# Side-chain swaps in a nanobody designed against CheW

Target, chemotaxis protein CheW from a Thermotogota bacterium (possibly a single domain): MWIPQGWLHDTKEGILVNESVELLEFKIGKQSLAFDVDAVEMVIEAPETTVVPGAPDFVRGVINLRGRIVTVIDLAMILELDIGDREPDQVLVLKVDGEEYGIPVHGVDEVFTIETSDIETPVSRSEKYVNKVKGIIKREDRLILYLDVNKILNIGEKEG

Starting nanobody (VHH): EVQLVESGGGLVQPGGSLRLSCAASGFDIGSFDMAWFRQAPGKEREFVAESTITGELAYGASVVGRFTMSRDDSKNTVYLQMNSLRAEDTAVYYCAADKDTDEITGEYYWGQGTLVTVSS

Co-folded model of the target and the binder:
């Protein structure tokens, strides 16, 4: 048995030792996307959304989740995705820095683990998408866009 | 006396299936949001699934697509169908009923749990 060799050690300089991430894959329209599973608190059947007059266009409204008001963010609009003819029937409930947000989606796949070395760096002519996509994951029949939750929610921009 | 009794746990191989049951007594599950939680050794208790009094379903991100919760109000019982089991699903699984009188606190009545071990 050979150790401690052949490996990027877990030093402070970022020597990697088989780093992996757990992701939750979901769909909006035909587009496959993923968030870090740690950002997703739960997946619920889409409840009735209450429209908030005067909210930005990407805010679909609010829902009542067990007595908490949760803002519903239209991720399809933010990413300019074609959602097709049917309405999203599930909502991902994200929890980031103590705040909850709902993301309507068309389907949720199982959690999967992937080595960070298998995540490709995105190449995009649009700064909007490059800043929101952390990486690209290739599958036999699809590409999965690995999203940056903080950039999607504009948390650093204080938009609420 | 409120009581929740889980059953159906056991040893199963990866990729296998189990169905857990939780029989309630002392209250009518039709008036309660019912839930499953789990706790693996050395970890905090984790939300698995919920069925509201109107039958709306919620799942934890780690189990969605593999687990299905259901309830049978006529038998006062809830179920958790667990498919495509993985080693990380090894845990004690708890049935819970959300206390309506303490809705703002999220307090639950808890069962004693049933052990699920996923191992080759």
């Amino acid at each position: 048995m050979w150790i401690p060799q052949g490996w990027l050690h877990d030093t402070k300089e970022g020597i990697l030792v088989n780093e992996s991430v757990e992701l939750l894959e979901f769909k909006i329209g035909k587009q496959s996307l993923a968030f870090d599973v740690d950002a997703v608190e739960m997946v619920i059947e889409a409840p009735e959304t209450t429209v908030v007059p005067g909210a930005p266009d990407f805010v679909r409204g609010v829902i009542n989740l067990r007595g908490r008001i949760v803002t519903v963010i239209d991720l399809a609009m933010i990413l300019e995705l074609d959602i097709g003819d049917r309405e999203p029937d599930q909502v991902l409930v994200l929890k980031v820095d103590g705040e909850e947000y709902g993301i309507p989606v068309h389907g949720v796949d199982e959690v999967f683990t992937i080595e960070t070395s298998d995540i490709e760096t995105p190449v995009s002519r649009s700064e909007k998408y490059v800043n929101k996509v952390k990486g690209i994951i290739k599958r036999e029949d699809r590409l999965i866009l690995y999203l940056d939750v903080n950039k999607i929610l504009n948390i650093g921009e204080k938009e609420g | 006396e409120v009581q929740l009794v889980e059953s159906g746990g056991g040893l199963v191989q990866p990729g296998g299936s189990l169905r857990l049951s939780c029989a309630a007594s002392g209250f009518d599950i039709g008036s309660f949001d019912m839930a499953w939680f789990r706790q693996a050794p050395g970890k905090e208790r984790e939300f698995v699934a919920e069925s509201t009094i109107t039958g709306e379903l919620a799942y934890g991100a780690s189990v969605v697509g593999r687990f299905t919760m259901s309830r049978d109000d006529s038998k006062n019982t809830v179920y958790l169908q667990m498919n495509s089991l993985r080693a990380e699903d090894t845990a004690v699984y708890y049935c819970a009923a959300d206390k309506d009188t303490d809705e703002i606190t999220g307090e639950y009545y808890w069962g004693q749990g049933t052990l699920v071990t996923v191992s080759s």

The site centred on a strand of CheW running from Glu41 to Glu45, with the loop residues Val40, Pro47, Arg66 and Glu110 around it. Residues are numbered sequentially along each chain, not by an antibody scheme. All structures and effects on binding described here came from computation, and none was measured.

In the starting model, the nanobody's CDR2 lay along that strand, with backbone hydrogen bonds from Leu57 to target Glu45 and from Tyr59 to target Val43. Binder Phe47, Ala58, Ala61 and Val64 rested on nonpolar target side chains. Binder Glu50 and Asp98 formed salt bridges with target Arg66, and binder Arg86 formed one with target Glu110. Each round changed a nanobody residue in the current lead, meaning the best design so far, and compared the result with that lead.

## Round 1: Tyr59Trp

Tyr59Trp, in CDR2, gave higher predicted affinity than the starting design. Tyrosine had engaged the target through backbone hydrogen bonding with Val43. Tryptophan kept this pairing and also laid its side chain against target Val43 and Glu45. Elsewhere, binder Leu57 gained a further backbone hydrogen bond to Glu45, while binder Tyr108 lost its hydrogen bond to target Arg66.

Alternate side chains on a strand point the same way, so Val43 and Glu45 offered a shared surface. The broad indole ring probably covered both the valine and the nonpolar stem of the glutamate. This design became the current lead.

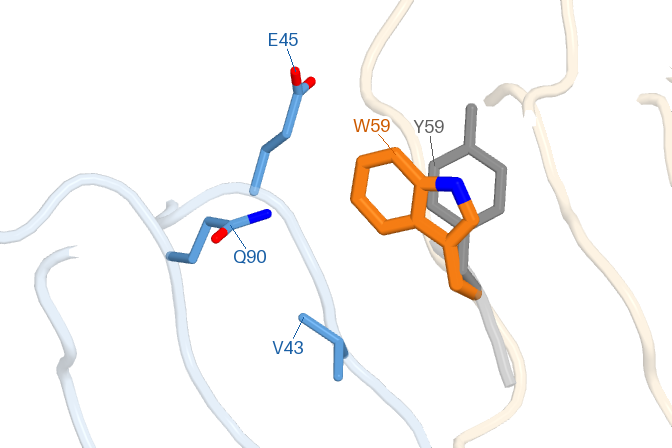
Tyr59Trp beside target Val43, Glu45 and Gln90, with the old side chain in gray, the new one in orange and target residues in blue. Dashes in these pictures mark polar contacts in a single prediction; the text goes by what most predictions agree on, which may be fewer bonds.

## Round 2: Ala58Ile

With Ala58Ile, the nanobody ranked far worse. This CDR2 alanine had sat against target Ile44. Isoleucine touched both Ile44 and Met42, and binder Ser84 picked up a hydrogen bond to target Glu110. These added contacts did not explain the drop. One possibility is that a branched side chain crowded a spot where the two backbones needed to lie close together. Alanine stayed.

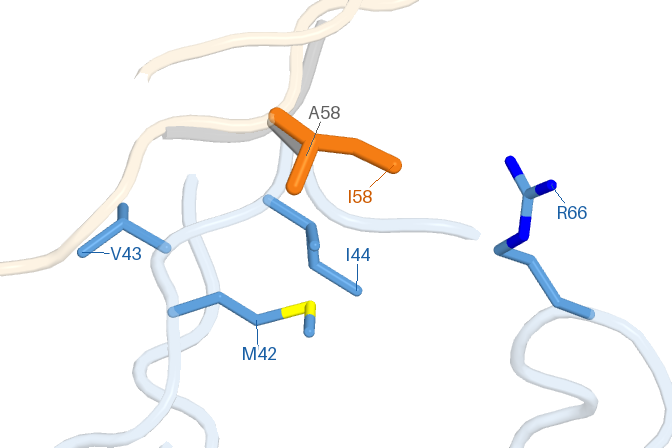
Ala58Ile with target Met42, Val43, Ile44 and Arg66.

## Round 3: Glu56Arg

Glu56Arg made the design more likely to bind, by the model. The original CDR2 glutamate had only grazed target Glu45, whereas arginine lay against both Glu45 and Pro47. Its long side chain apparently extended the contact to the loop beyond the strand. Replacing a negative charge with a positive one near Glu45 may also have helped, although no salt bridge appeared. The swap was kept, so the current lead now carried Glu56Arg/Tyr59Trp.

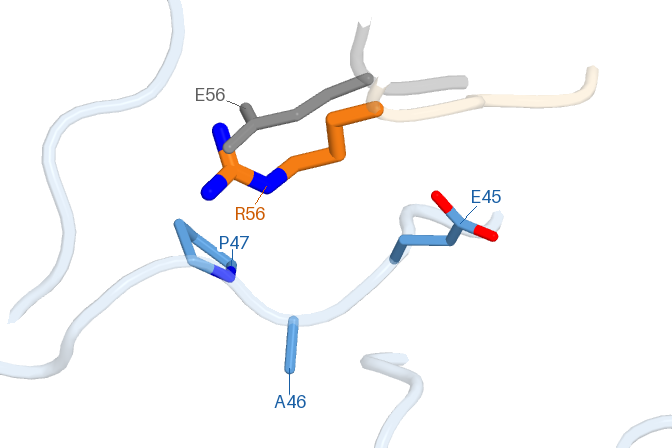
Glu56Arg alongside target Glu45, Ala46 and Pro47.

## Round 4: Glu50Pro

Glu50Pro ranked far worse than the current lead. Glu50, in CDR2, had formed a salt bridge with target Arg66. With proline, the complex could not be placed reliably, so there were no new contacts to interpret. Proline removes the charge, lacks a backbone NH and restricts the chain's shape, and any of these could have contributed. The swap was dropped.

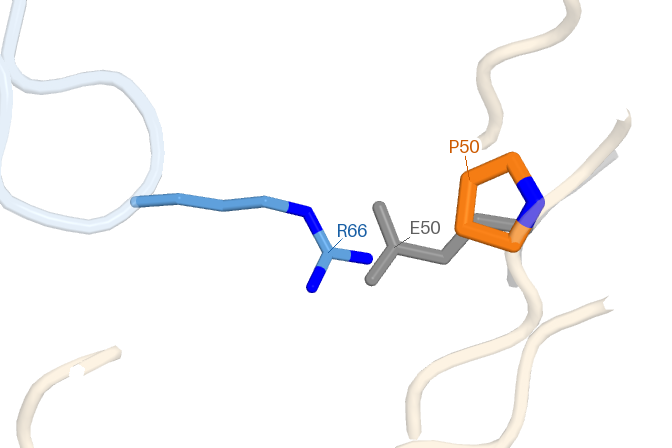
Glu50Pro and target Arg66.

## Round 5: Leu57Phe

After Leu57Phe, predicted affinity was much lower. Like leucine, phenylalanine at this CDR2 position made backbone hydrogen bonds with target Glu45 and rested against it. The only contact lost was elsewhere, in the salt bridge from binder Asp98 to target Arg66. The local contacts gave no clear cause, though a rigid ring may have fitted less easily beside the paired backbones. Leucine was retained.

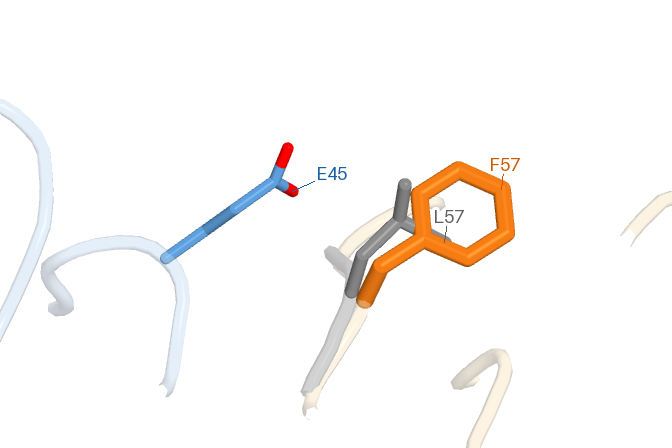
Leu57Phe next to target Glu45.

## Round 6: Arg56Phe

Arg56Phe left the nanobody much less likely to bind, by the model. Phenylalanine still touched target Glu45 but no longer reached Pro47, and the positive charge was gone. Neither glutamate nor phenylalanine had made the Pro47 contact, which suggested that arginine's reach, perhaps together with its charge, suited this position better than nonpolar bulk did. The current lead kept Arg56.

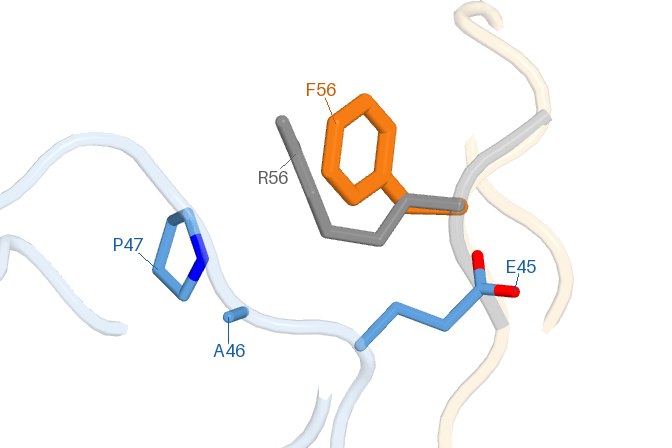
Arg56Phe with target Glu45, Ala46 and Pro47.

## Round 7: Asp100Gly

Asp100Gly left predicted affinity essentially unchanged. Neither residue at this CDR3 position had any lasting contact with CheW, which probably explains why removing the side chain mattered so little. Binder Arg56 gained a hydrogen bond to the backbone of target Ala46, without an overall benefit. The swap was not carried forward.

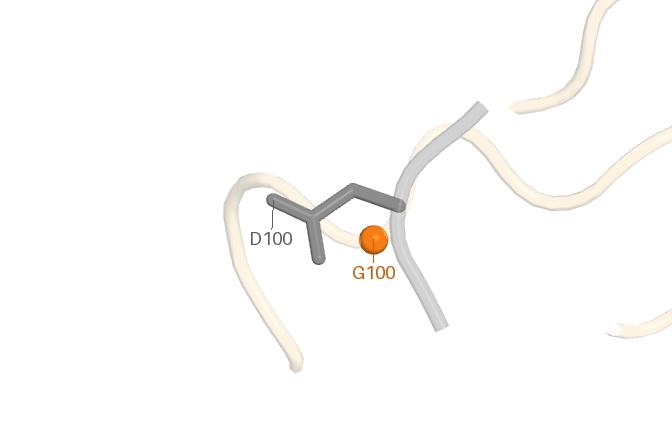
Asp100Gly, with no target residue near enough to be drawn.

## Round 8: Glu50Asp

Glu50Asp ranked about level with the current lead. Aspartate is one methylene shorter than glutamate, yet it still formed the salt bridge with target Arg66. Set beside the proline result, this suggested that either acid could serve here.

Binder Asp98 lost its own salt bridge to that arginine at no evident cost. The same loss was therefore unlikely to be the whole explanation for the drop with Leu57Phe. Glu50 remained in place.

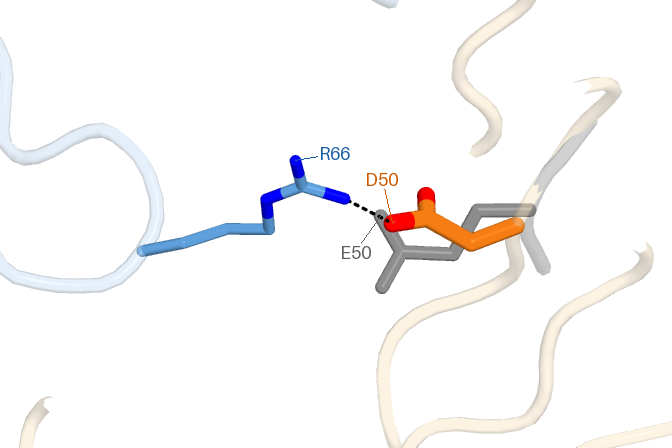
Glu50Asp facing target Arg66.

## Round 9: Gly55Asn

With Gly55Asn, the design was about as likely to bind as before, by the model. Both glycine and asparagine at this CDR2 position only brushed target Glu45, so the added amide seemed to find no useful partner. In the framework, binder Val64 lost a contact with target Leu24, with little apparent consequence. The current lead was unchanged.

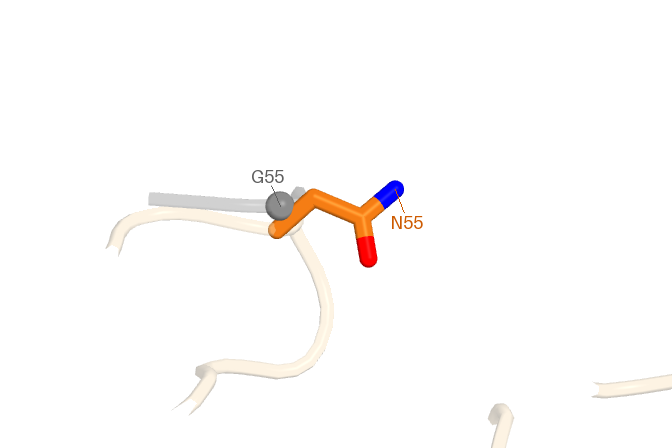
Gly55Asn, shown without target residues because none lies close enough.

## Round 10: Trp59Ser

Trp59Ser lowered predicted affinity sharply. Serine preserved the backbone pairing with target Val43 but gave up tryptophan's side-chain contacts with Val43 and Glu45. A small polar group presumably left that face of the strand uncovered, and backbone hydrogen bonding alone did not make up for it. Tryptophan stayed.

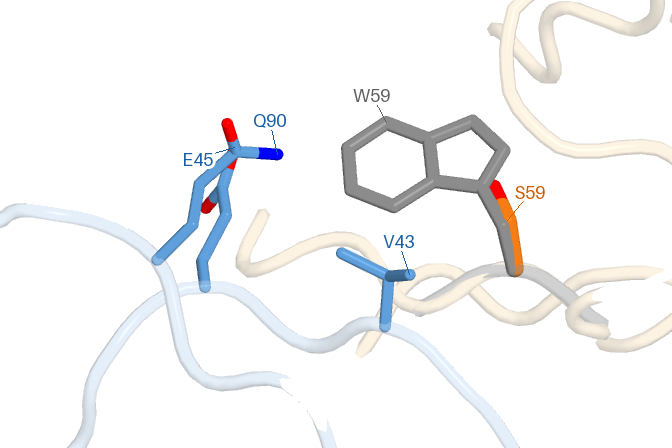
Trp59Ser near target Val43, Glu45 and Gln90.

## Round 11: Leu57Tyr

Leu57Tyr ranked worse, though the drop was smaller than with phenylalanine. Tyrosine kept leucine's backbone hydrogen bonds and packing with target Glu45, so the contacts again offered no explanation. With both aromatic residues falling behind leucine, the likeliest reading was that a ring was poorly accommodated here. The swap was discarded.

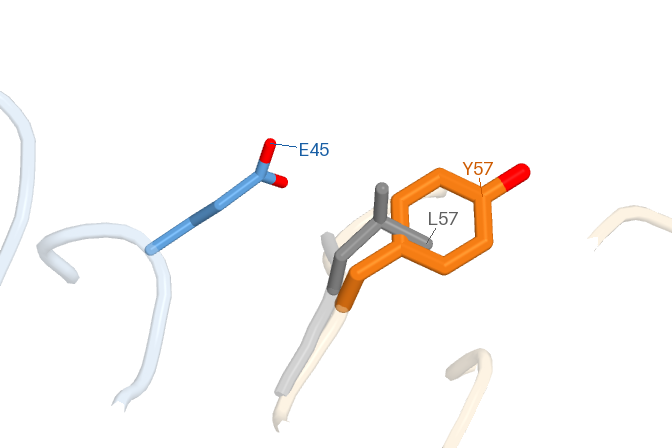
Leu57Tyr beside target Glu45.

## Round 12: Trp59Lys

Trp59Lys made binding far less likely, by the model. Lysine held the backbone pairing with target Val43, but its side chain packed against neither Val43 nor Glu45. Binder Arg56 also lost its packing on Glu45, and binder Val64 lost contact with target Leu24. A positive charge might seem attractive near a glutamate, yet no salt bridge formed, and a thin, flexible chain apparently could not replace a flat ring. Trp59 was kept.

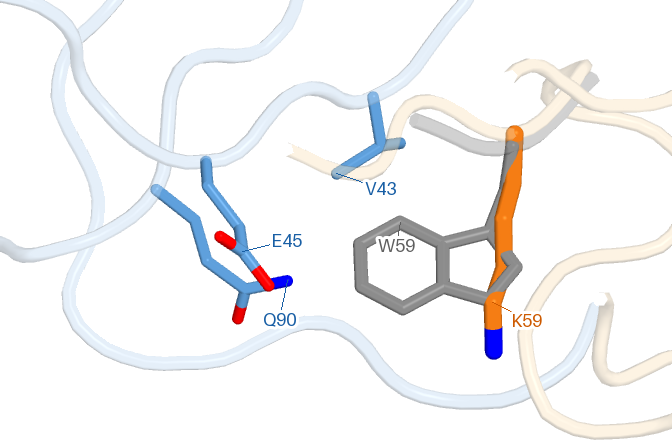
Trp59Lys with target Val43, Glu45 and Gln90.

## Round 13: Trp59Ile

For Trp59Ile, predicted affinity was far lower. The backbone pairing with target Val43 survived, but the side-chain packing on Val43 and Glu45 disappeared. Binder Leu57 also lost its packing on Glu45 and part of its backbone hydrogen bonding there. A new backbone hydrogen bond between binder Ala61 and target Glu41 did not compensate.

Being hydrophobic was evidently not enough. Among the residues tried here, only tryptophan covered both target side chains, which pointed to its size and shape as the advantage. It remained in the current lead.

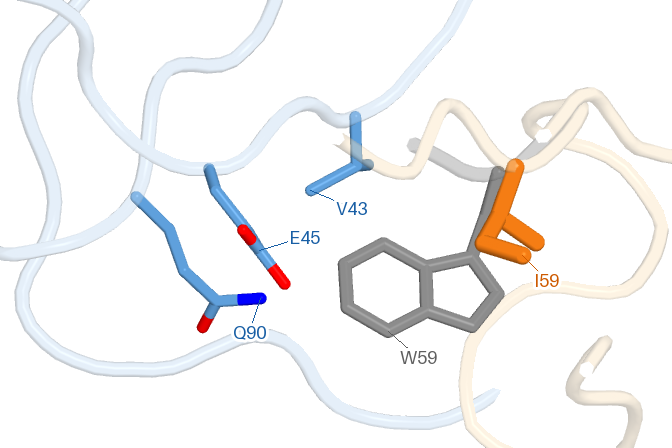
Trp59Ile alongside target Val43, Glu45 and Gln90.

## Round 14: Leu57Asn

Leu57Asn ranked roughly the same as the current lead. Asparagine kept the backbone hydrogen bonds and packing with target Glu45 and added a side-chain hydrogen bond to it. Binder Phe47 regained contact with target Met42, and binder Arg56 bonded to the backbone of target Ala46.

These additions brought no net gain, perhaps because polar groups must give up bonds to water to make new ones. Asparagine is close to leucine in shape, so the result fitted the idea that position 57 worked mainly through its backbone and tolerated a modest side chain better than a ring. Leucine stayed.

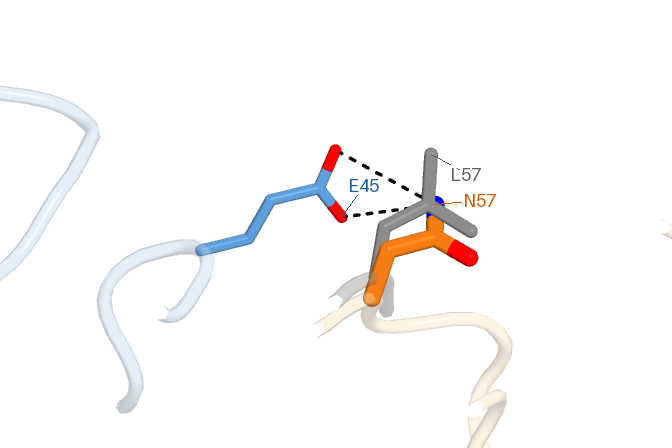
Leu57Asn and target Glu45.

## Round 15: Asp98Glu

Asp98Glu produced no appreciable change in predicted affinity. The longer acid in CDR3 kept the salt bridge with target Arg66, and binder Phe47 came back into contact with target Met42. As at position 50, the flexible target arginine seemed able to meet an acid of either length. The swap was not adopted.

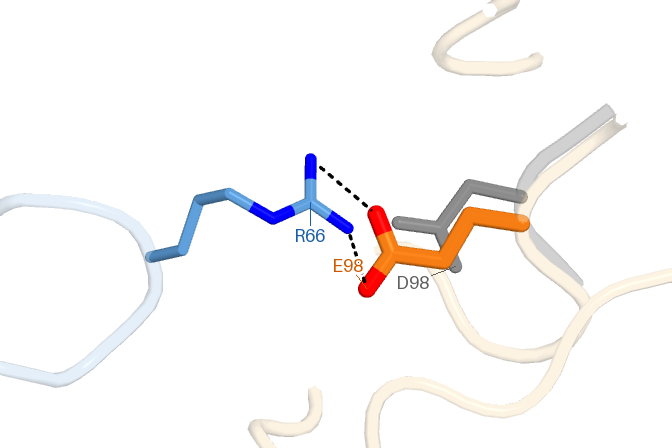
Asp98Glu facing target Arg66.

## The final design

The best design carried Glu56Arg/Tyr59Trp and ranked far better than the starting nanobody. Its modelled interface was moderately confident.

Final sequence: EVQLVESGGGLVQPGGSLRLSCAASGFDIGSFDMAWFRQAPGKEREFVAESTITGRLAWGASVVGRFTMSRDDSKNTVYLQMNSLRAEDTAVYYCAADKDTDEITGEYYWGQGTLVTVSS

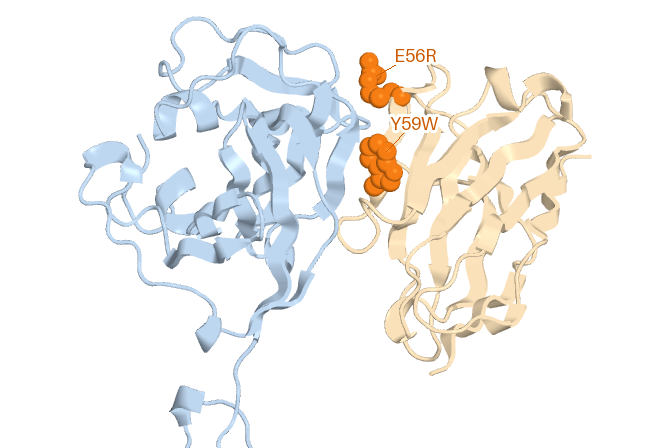
The whole final complex, with CheW in pale blue, the nanobody in pale orange and the side chains that differ from the start as orange spheres.

## What CheW wants from a binder

The predictions favored a CDR2 paired backbone to backbone with target Val43 and Glu45, through binder positions 59 and 57. Around that pairing, they favored tryptophan at 59 to cover both target side chains, arginine at 56 to reach Pro47, a small alanine at 58 against Ile44, and leucine or asparagine at 57.

Target Arg66 drew acidic partners, with binder Asp33, Glu50 and Asp98 forming salt bridges to it in the final model. Either acid served at 50 or 98. In the framework, binder Ala61 met target Val40, binder Val64 met target Leu24, Val43 and Val108, and binder Arg86 paired with target Glu110, though none of these was varied. The swaps at binder positions 55 and 100 made little difference.

The predictions argued against proline at 50, phenylalanine at 56, aromatic rings at 57, isoleucine at 58, and serine, lysine or isoleucine in place of Trp59. Extra contacts did not by themselves raise predicted affinity. The gains came from side chains that covered more of the strand and the adjoining loop while leaving the backbone pairing intact.